The target is a colicin D domain-containing protein from Mycobacterium persicum, possibly a single domain of it.

Target sequence: MERKYYHAKDFGVTDSRGRAGFDAFDRAVKQVVNDPATMHIQGTYRGQPAIIDYNPKSGLCVIQTPDGRFISGWRLNYEQAAYVLNEGKLGGD

Starting binder sequence: MSEEEKEKIAEKYWRAAIRDLFKEYTKEAKKKGKSDEEIKKELKAMLKRIAKRTPGFPAEYFEEDIQ

Modelled complex:
Amino acid sequence: MERKYYHAKDFGVTDSRGRAGFDAFDRAVKQVVNDPATMHIQGTYRGQPAIIDYNPKSGLCVIQTPDGRFISGWRLNYEQAAYVLNEGKLGGD
Amino acid sequence: MSEEEKEKIAEKYWRAAIRDLFKEYTKEAKKKGKSDEEIKKELKAMLKRIAKRTPGFPAEYFEEDIQ
Repeated sequence: MERKYYHAKDFGVTDSRGRAGFDAFDRAVKQVVNDPATMHIQGTYRGQPAIIDYNPKSGLCVIQTPDGRFISGWRLNYEQAAYVLNEGKLGGD
Repeated sequence: MSEEEKEKIAEKYWRAAIRDLFKEYTKEAKKKGKSDEEIKKELKAMLKRIAKRTPGFPAEYFEEDIQ
């Protein structure tokens, strides 16, 4: 969470960098992963196997390892979302 | 929330996302001079690829939208 906190504003988290902000970001990420509208796409991130959790309602994306560890997340633009849907890929591969 | 309610929410947003994707793909394909038949074939292939990667994706429901 801490290394990726510069993405937190996409998830609606505006707290300063710190424990409260990291906790809020963690909750927001979990909310995306657990939202019924989220697609759980078995794909790749930067050429490595990943689960891409894409929410078409919000445009938010969470990227996990196949075993469920958080990698990153942000709000996708149209080209990224189309690539995820068509190819199951994000992050340059 | 019940499983039925979750499935209804998922279907709503997934259908909208697929329609938008197919609309933009069709628009660009027509600019390239592709026929309606070729576009229809390509959209069906896209839908199959999406379904393959996304457990629980109801591809059958969305194939009707291509007709």

All structures here are models, and all effects on binding are estimates that have not been tested experimentally.

## Variant 1: binder position 63

Following p.Glu63Leu, predicted affinity stays about level with the starting design, which remains the incumbent, or best design so far. Neither side chain makes lasting target contact from this site in helix 3, which probably explains why losing the charge matters little.

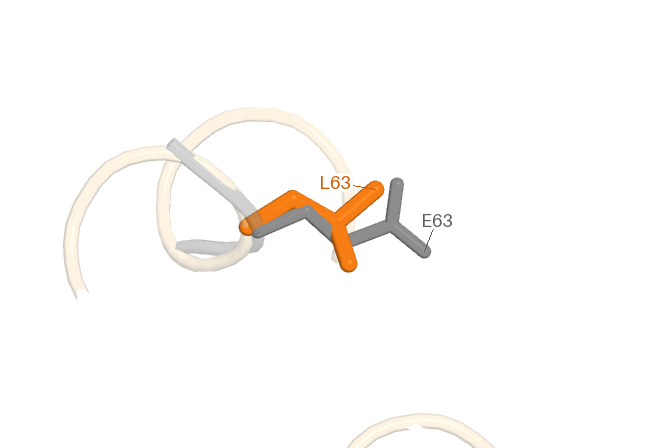
Close-up of p.Glu63Leu, with the old side chain gray and the new one orange; target residues, blue elsewhere, are too distant to draw. The close-ups each come from a single predicted structure, whose polar contacts are dashed; the discussion ignores those that don't recur across predictions.

## Variant 2: binder positions 46 and 49

The pair p.Met46Trp and p.Arg49Glu is predicted to underperform the incumbent. In helix 2, Met46 only grazes target Asn86, whereas tryptophan rests against Asn86 and Ala82. Position 49 stays marginal despite its reversed charge, and binder Leu21 trades Asn86 for target Tyr78. Either the added bulk or the charge could be responsible.

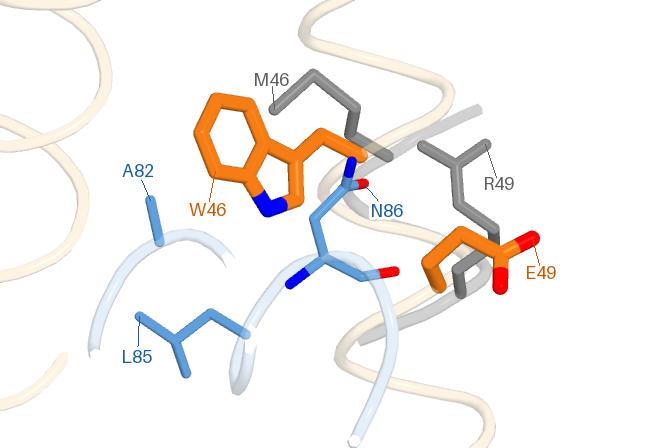
Mutations p.Met46Trp and p.Arg49Glu with target Ala82, Leu85 and Asn86.

## Variant 3: binder position 30

With p.Lys30Arg, the binder is expected to track the incumbent closely. The mutation conserves a positive charge in helix 1, and neither residue engages the target consistently.

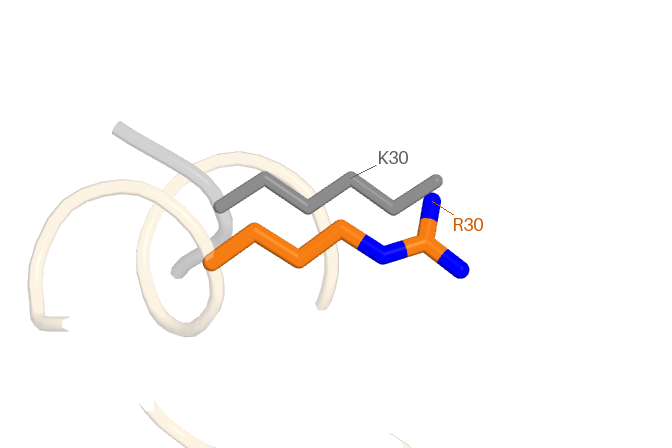
Mutation p.Lys30Arg, with no target residue near enough to draw.

## Variant 4: binder position 14

Carrying p.Trp14Thr, the binder forms a much weaker modeled interaction than the incumbent. From helix 1, tryptophan lies against target Met39 and hydrogen-bonds to the backbone of target Ala37. Threonine still touches Met39 but loses the bond, suggesting that the indole's reach and NH donor both matter.

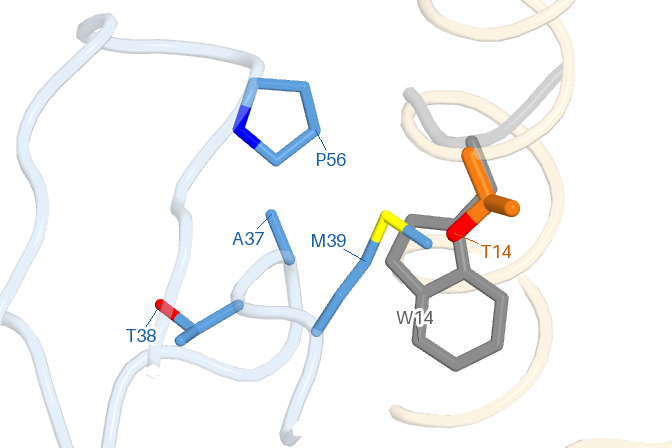
Mutation p.Trp14Thr with target Ala37, Thr38, Met39 and Pro56.

## Variant 5: binder positions 20 and 46

Predicted affinity falls below the incumbent's following p.Asp20Phe and p.Met46His. Phenylalanine turns a glancing contact between helix 1 and target Tyr78 into a fuller one, while histidine, like methionine, only brushes target Asn86. The contacts do not explain the loss, and the two effects cannot be separated here.

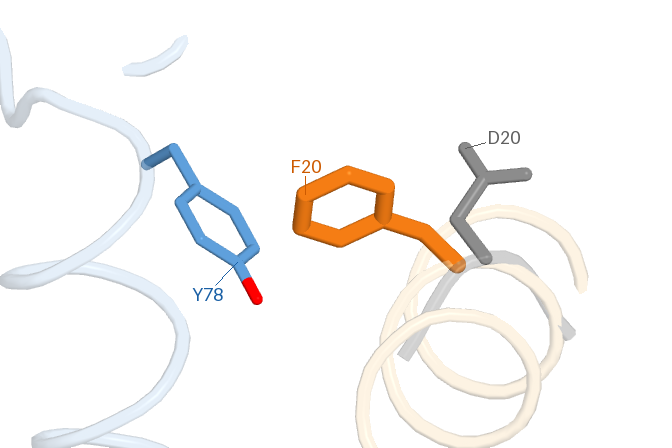
Mutation p.Asp20Phe with target Tyr78.

## Variant 6: binder positions 6 and 21

The combination of p.Lys6Trp and p.Leu21Trp ranks below the incumbent in predicted binding. Position 6 loses target Pro36, while position 21 keeps target Ala82 and Leu85 but exchanges Asn86 for Tyr78. Other contacts shift too: binder Arg49 gains a hydrogen bond to Asn86, and binder Tyr13 loses target Lys57. Two large rings may force helix 1 to sit differently.

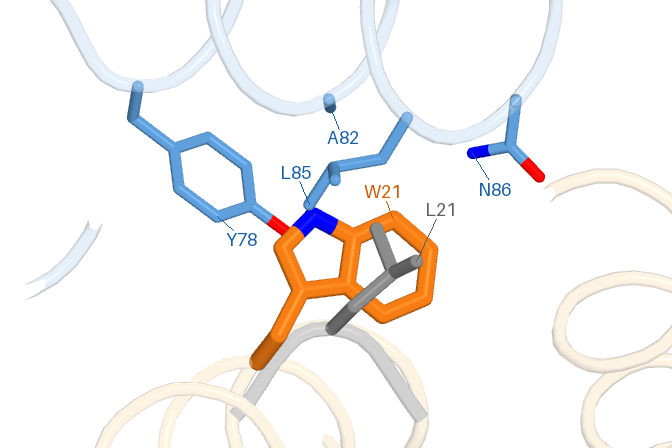
Mutation p.Leu21Trp with target Tyr78, Ala82, Leu85 and Asn86.

## Variant 7: binder positions 20 and 55

With p.Asp20Glu and p.Pro55Glu, the binder is expected to outbind the incumbent, and it takes that role. Position 20 still only skims target Tyr78. In the loop after helix 2, Pro55 leans on target Gln42, whereas Glu55 forms a backbone-to-backbone hydrogen bond with target His40. Neighboring binder Thr54 also gains target Ile41.

Proline lacks a backbone NH and restricts the chain's shape, so replacing it plausibly lets the loop pair with the target strand. The gain, however, belongs to the two mutations together.

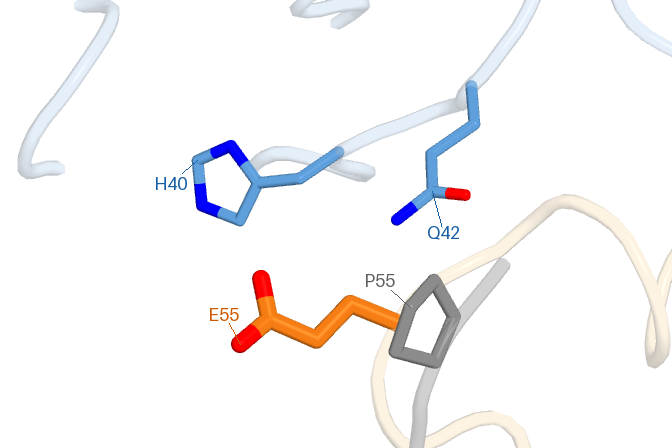
Mutation p.Pro55Glu with target His40 and Gln42.

## Variant 8: binder positions 13 and 24

Carrying p.Tyr13Met and p.Glu24Gln, the binder has a far weaker predicted interaction than the new incumbent. Both helix 1 positions keep their target partners, Ala37 and Lys57 for position 13 and Tyr78 for position 24, although binder Ile9 loses Ala37. This small shift hardly explains the drop, which could reflect the missing ring or the missing charge.

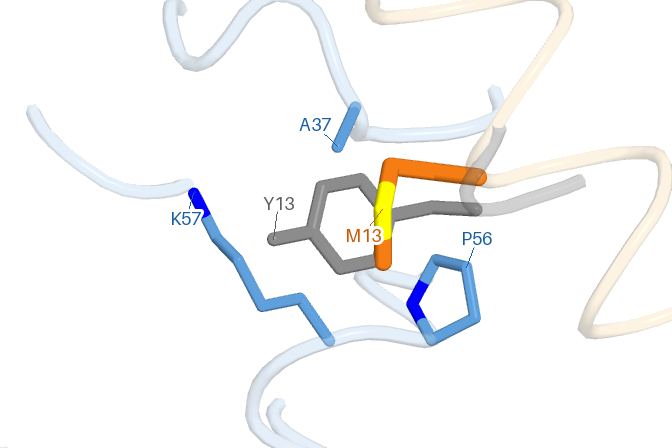
Mutation p.Tyr13Met with target Ala37, Pro56 and Lys57.

## Variant 9: binder position 50

Predicted affinity decreases sharply following p.Ile50Lys. Isoleucine in helix 2 lies lightly against target Met39 and Leu85, both nonpolar. The lysine variant cannot be placed reliably on the target, so its contacts are uncertain, but burying a charge in this greasy patch is a likely cost.

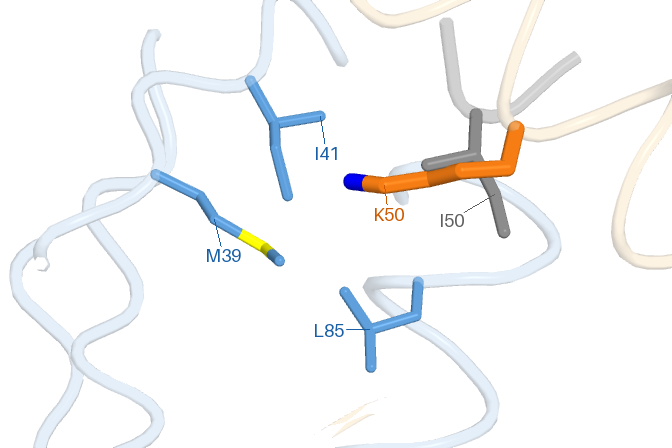
Mutation p.Ile50Lys with target Met39, Ile41 and Leu85.

## Variant 10: binder position 57

The mutation p.Phe57Leu roughly matches the incumbent in predicted binding and is not retained. Phenylalanine in the binder loop rests on target Met39, which leucine only just reaches. A smaller nonpolar side chain apparently suffices.

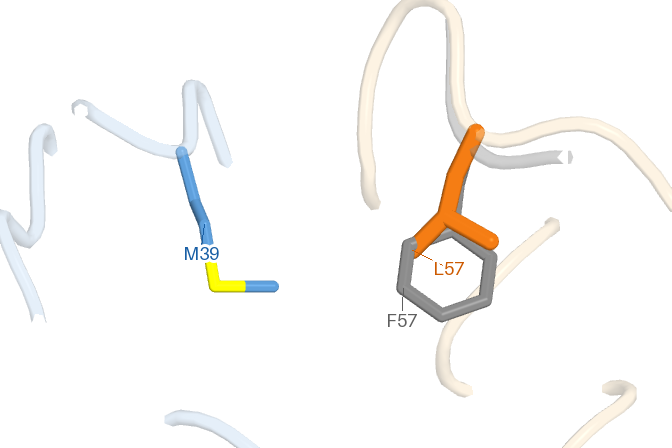
Mutation p.Phe57Leu with target Met39.

## Variant 11: binder position 43

With p.Leu43Lys, the binder is predicted to outbind the incumbent and replaces it. Neither residue holds a target contact, so direct interactions do not explain the gain. Lysine might suit the surface of helix 2 better, or alter the binder's electrostatics favorably.

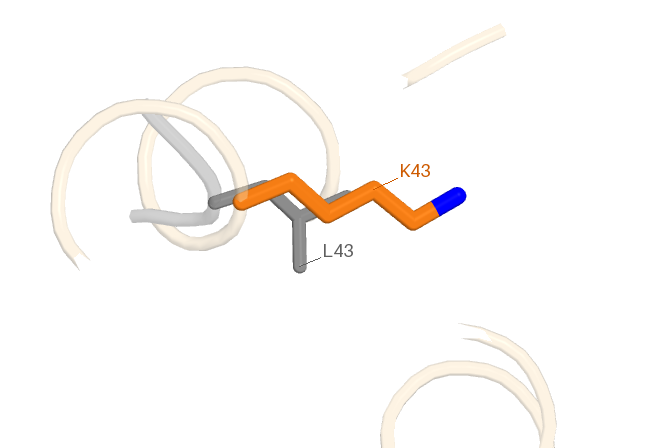
Mutation p.Leu43Lys, with no target residue within drawing range.

## Variant 12: binder positions 6 and 57

Carrying p.Lys6Leu and p.Phe57Tyr, the binder interacts far more weakly in the model than the incumbent does. Leucine preserves the contact with target Pro36, while tyrosine only grazes target Met39. Since Leu57 loosens that same contact harmlessly, the cause may instead be tyrosine's polar hydroxyl or the loss of Lys6.

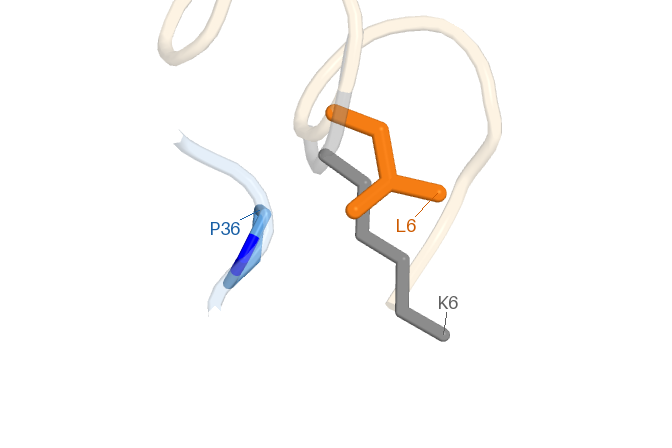
Mutation p.Lys6Leu with target Pro36.

## Variant 13: binder position 14

Predicted affinity drops far below the incumbent's following p.Trp14Asp. Aspartate touches target Lys57 but gives up both Met39 and the hydrogen bond to Ala37. Binder Lys6 and Ile9 also lose their hold on the target's Pro36 loop. Together with the threonine variant, this suggests that Trp14 anchors this end of helix 1.

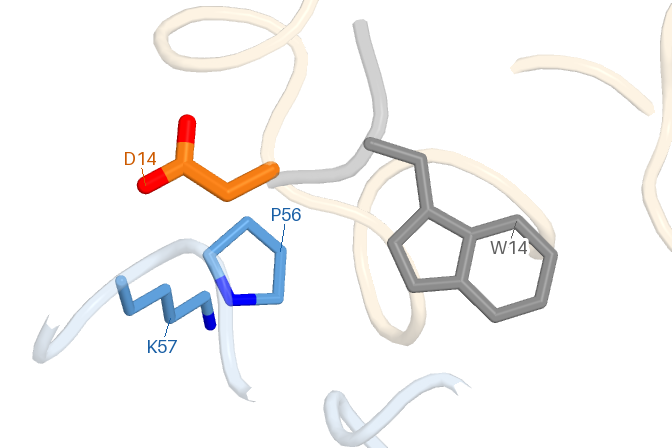
Mutation p.Trp14Asp with target Pro56 and Lys57, the old binder laid onto the new pose.

## Variant 14: binder position 46

On its own, p.Met46His is predicted to underperform the incumbent by a wide margin. Both residues just skim target Asn86, but binder Arg49 loses a hydrogen bond to the Asn86 backbone and binder Ile50 loses target Leu85. Flexible methionine may let its neighbors settle where a rigid ring does not, consistent with variants 2 and 5.

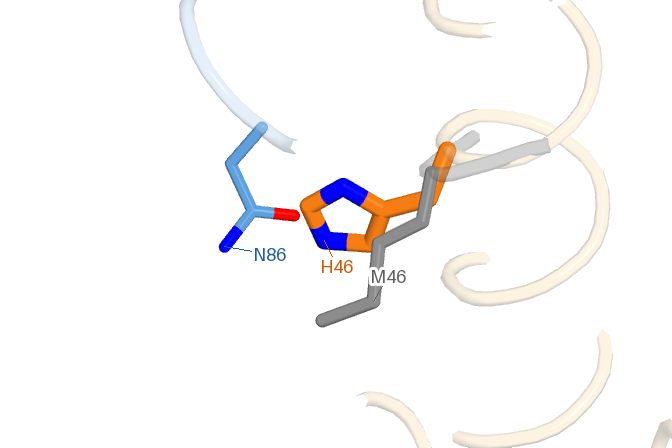
Mutation p.Met46His with target Asn86.

## Variant 15: binder positions 24 and 54

With p.Glu24Gln and p.Thr54Ile, the binder is expected to fall far short of the incumbent. Gln24 keeps target Tyr78, and Ile54 keeps target Met39 and Ile41. However, binder Ile50 loses target Leu85 and binder Phe57 loses Met39, so the larger isoleucine may crowd them. Because p.Glu24Gln also appears in variant 8, it is equally suspect.

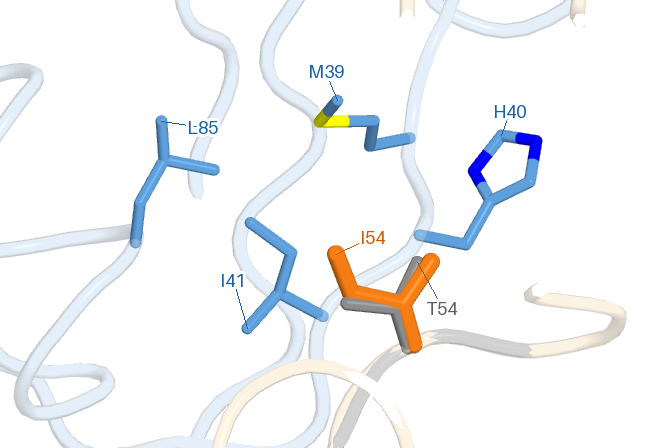
Mutation p.Thr54Ile with target Met39, His40, Ile41 and Leu85.

## Variant 16: binder position 55

Carrying p.Glu55Val, the binder forms a modeled interaction about as strong as that of the incumbent, which stays. Valine preserves the backbone hydrogen bond with target His40 and also nestles against that residue. Such different side chains performing alike suggests that the backbone does the work.

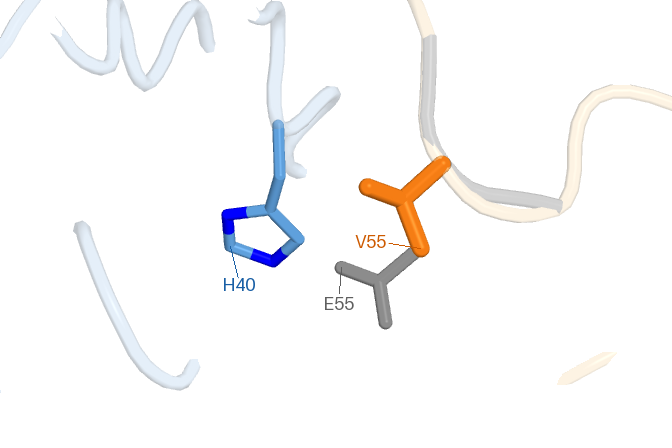
Mutation p.Glu55Val with target His40.

## Variant 17: binder positions 9 and 11

Predicted affinity is essentially maintained following p.Ile9Leu and p.Glu11Lys, and neither is kept. Leu9 retains target Pro36 but not Ala37, while position 11 stays clear of the target with either charge. This edge of helix 1 appears tolerant.

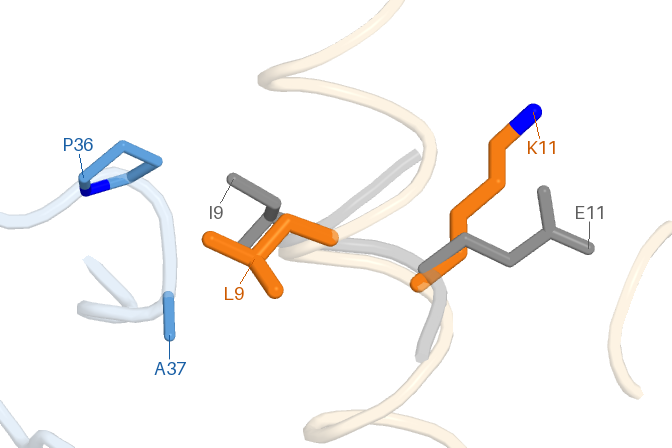
Mutations p.Ile9Leu and p.Glu11Lys with target Pro36 and Ala37.

## Variant 18: binder positions 43 and 55

The pair p.Lys43Leu and p.Glu55Pro ranks far below the incumbent in predicted binding. Both restore starting residues. Position 43 still makes no lasting contact, while proline returns to target Gln42 and forfeits the His40 bond. Binder Thr54 loses target Ile41, Arg49 loses its bond to target Asn86, and Ile9 loses target Ala37. This supports the value of backbone pairing, though the two reversions are not separated.

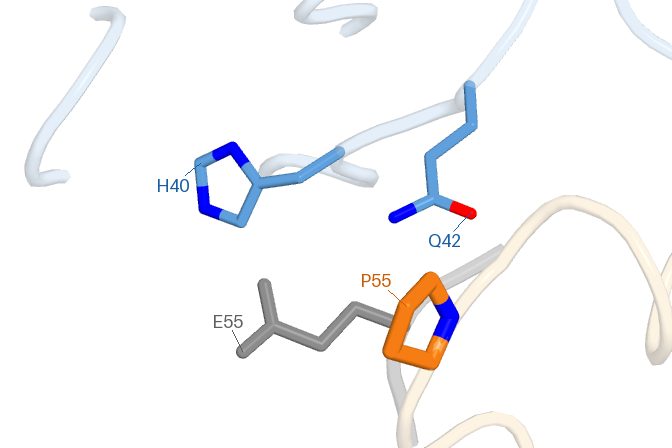
Mutation p.Glu55Pro with target His40 and Gln42.

## Variant 19: binder positions 9 and 17

With p.Ile9Val and p.Ala17Lys, the binder is expected to stay close to the incumbent, which is retained. The shorter valine loses target Ala37 and scarcely reaches Pro36. Lysine keeps alanine's contact with target Pro56, adds Leu85 and Tyr54, and hydrogen-bonds to that tyrosine. The changes may offset each other, or both may matter little.

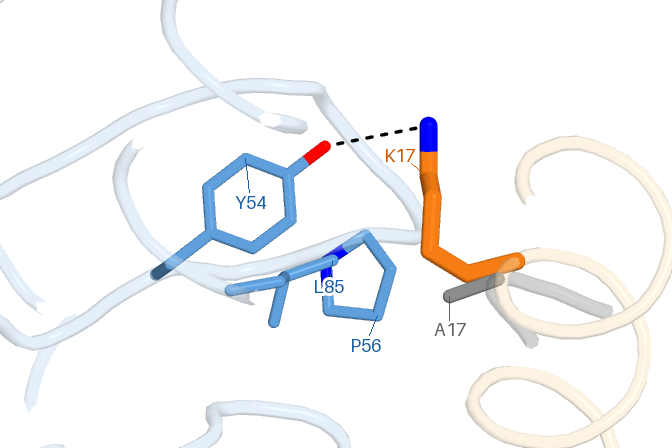
Mutation p.Ala17Lys with target Tyr54, Pro56 and Leu85.

## What the target favors

The best design overall is variant 11, carrying p.Asp20Glu, p.Leu43Lys and p.Pro55Glu. Its interface is modeled with confidence, and its predicted binding is far better than that of the starting design.

Final binder sequence: MSEEEKEKIAEKYWRAAIRELFKEYTKEAKKKGKSDEEIKKEKKAMLKRIAKRTEGFPAEYFEEDIQ

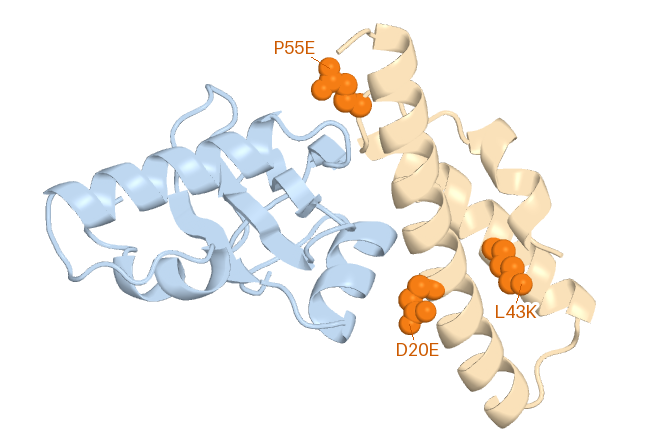
The final complex, with the target pale blue, the binder pale orange and side chains that differ from the start as orange spheres.

Along binder helix 1, the predictions favor tryptophan at position 14, where it covers target Met39 and bonds to the Ala37 backbone. Lys6, Ile9 and Tyr13 flank it along target Pro36, Ala37 and Lys57. Further along, Leu21 meets target Ala82 and Leu85, while Glu20 and Glu24 lie against target Tyr78. Lys6, Tyr13, Leu21 and Glu24 are prudent to keep, although their replacements lose ground only in pairs.

In helix 2, the models favor flexible Met46, nonpolar Ile50 beside target Leu85, and lysine over leucine at position 43. Arg49 and Arg53 bond to the target backbone around Asn86, and Arg53, never varied, also pairs with target Gln42. In the loop, compact Thr54 fits against target Met39 and Ile41. Position 55 needs a backbone able to pair with target His40, as with glutamate or valine, and position 57 accepts phenylalanine or leucine.

The predictions argue against short polar residues at binder position 14, rings at 46, lysine at 50 and probably proline at 55. Added contacts alone do not ensure better predicted binding, so they should not come at the expense of the tryptophan anchor or the backbone hydrogen bonds.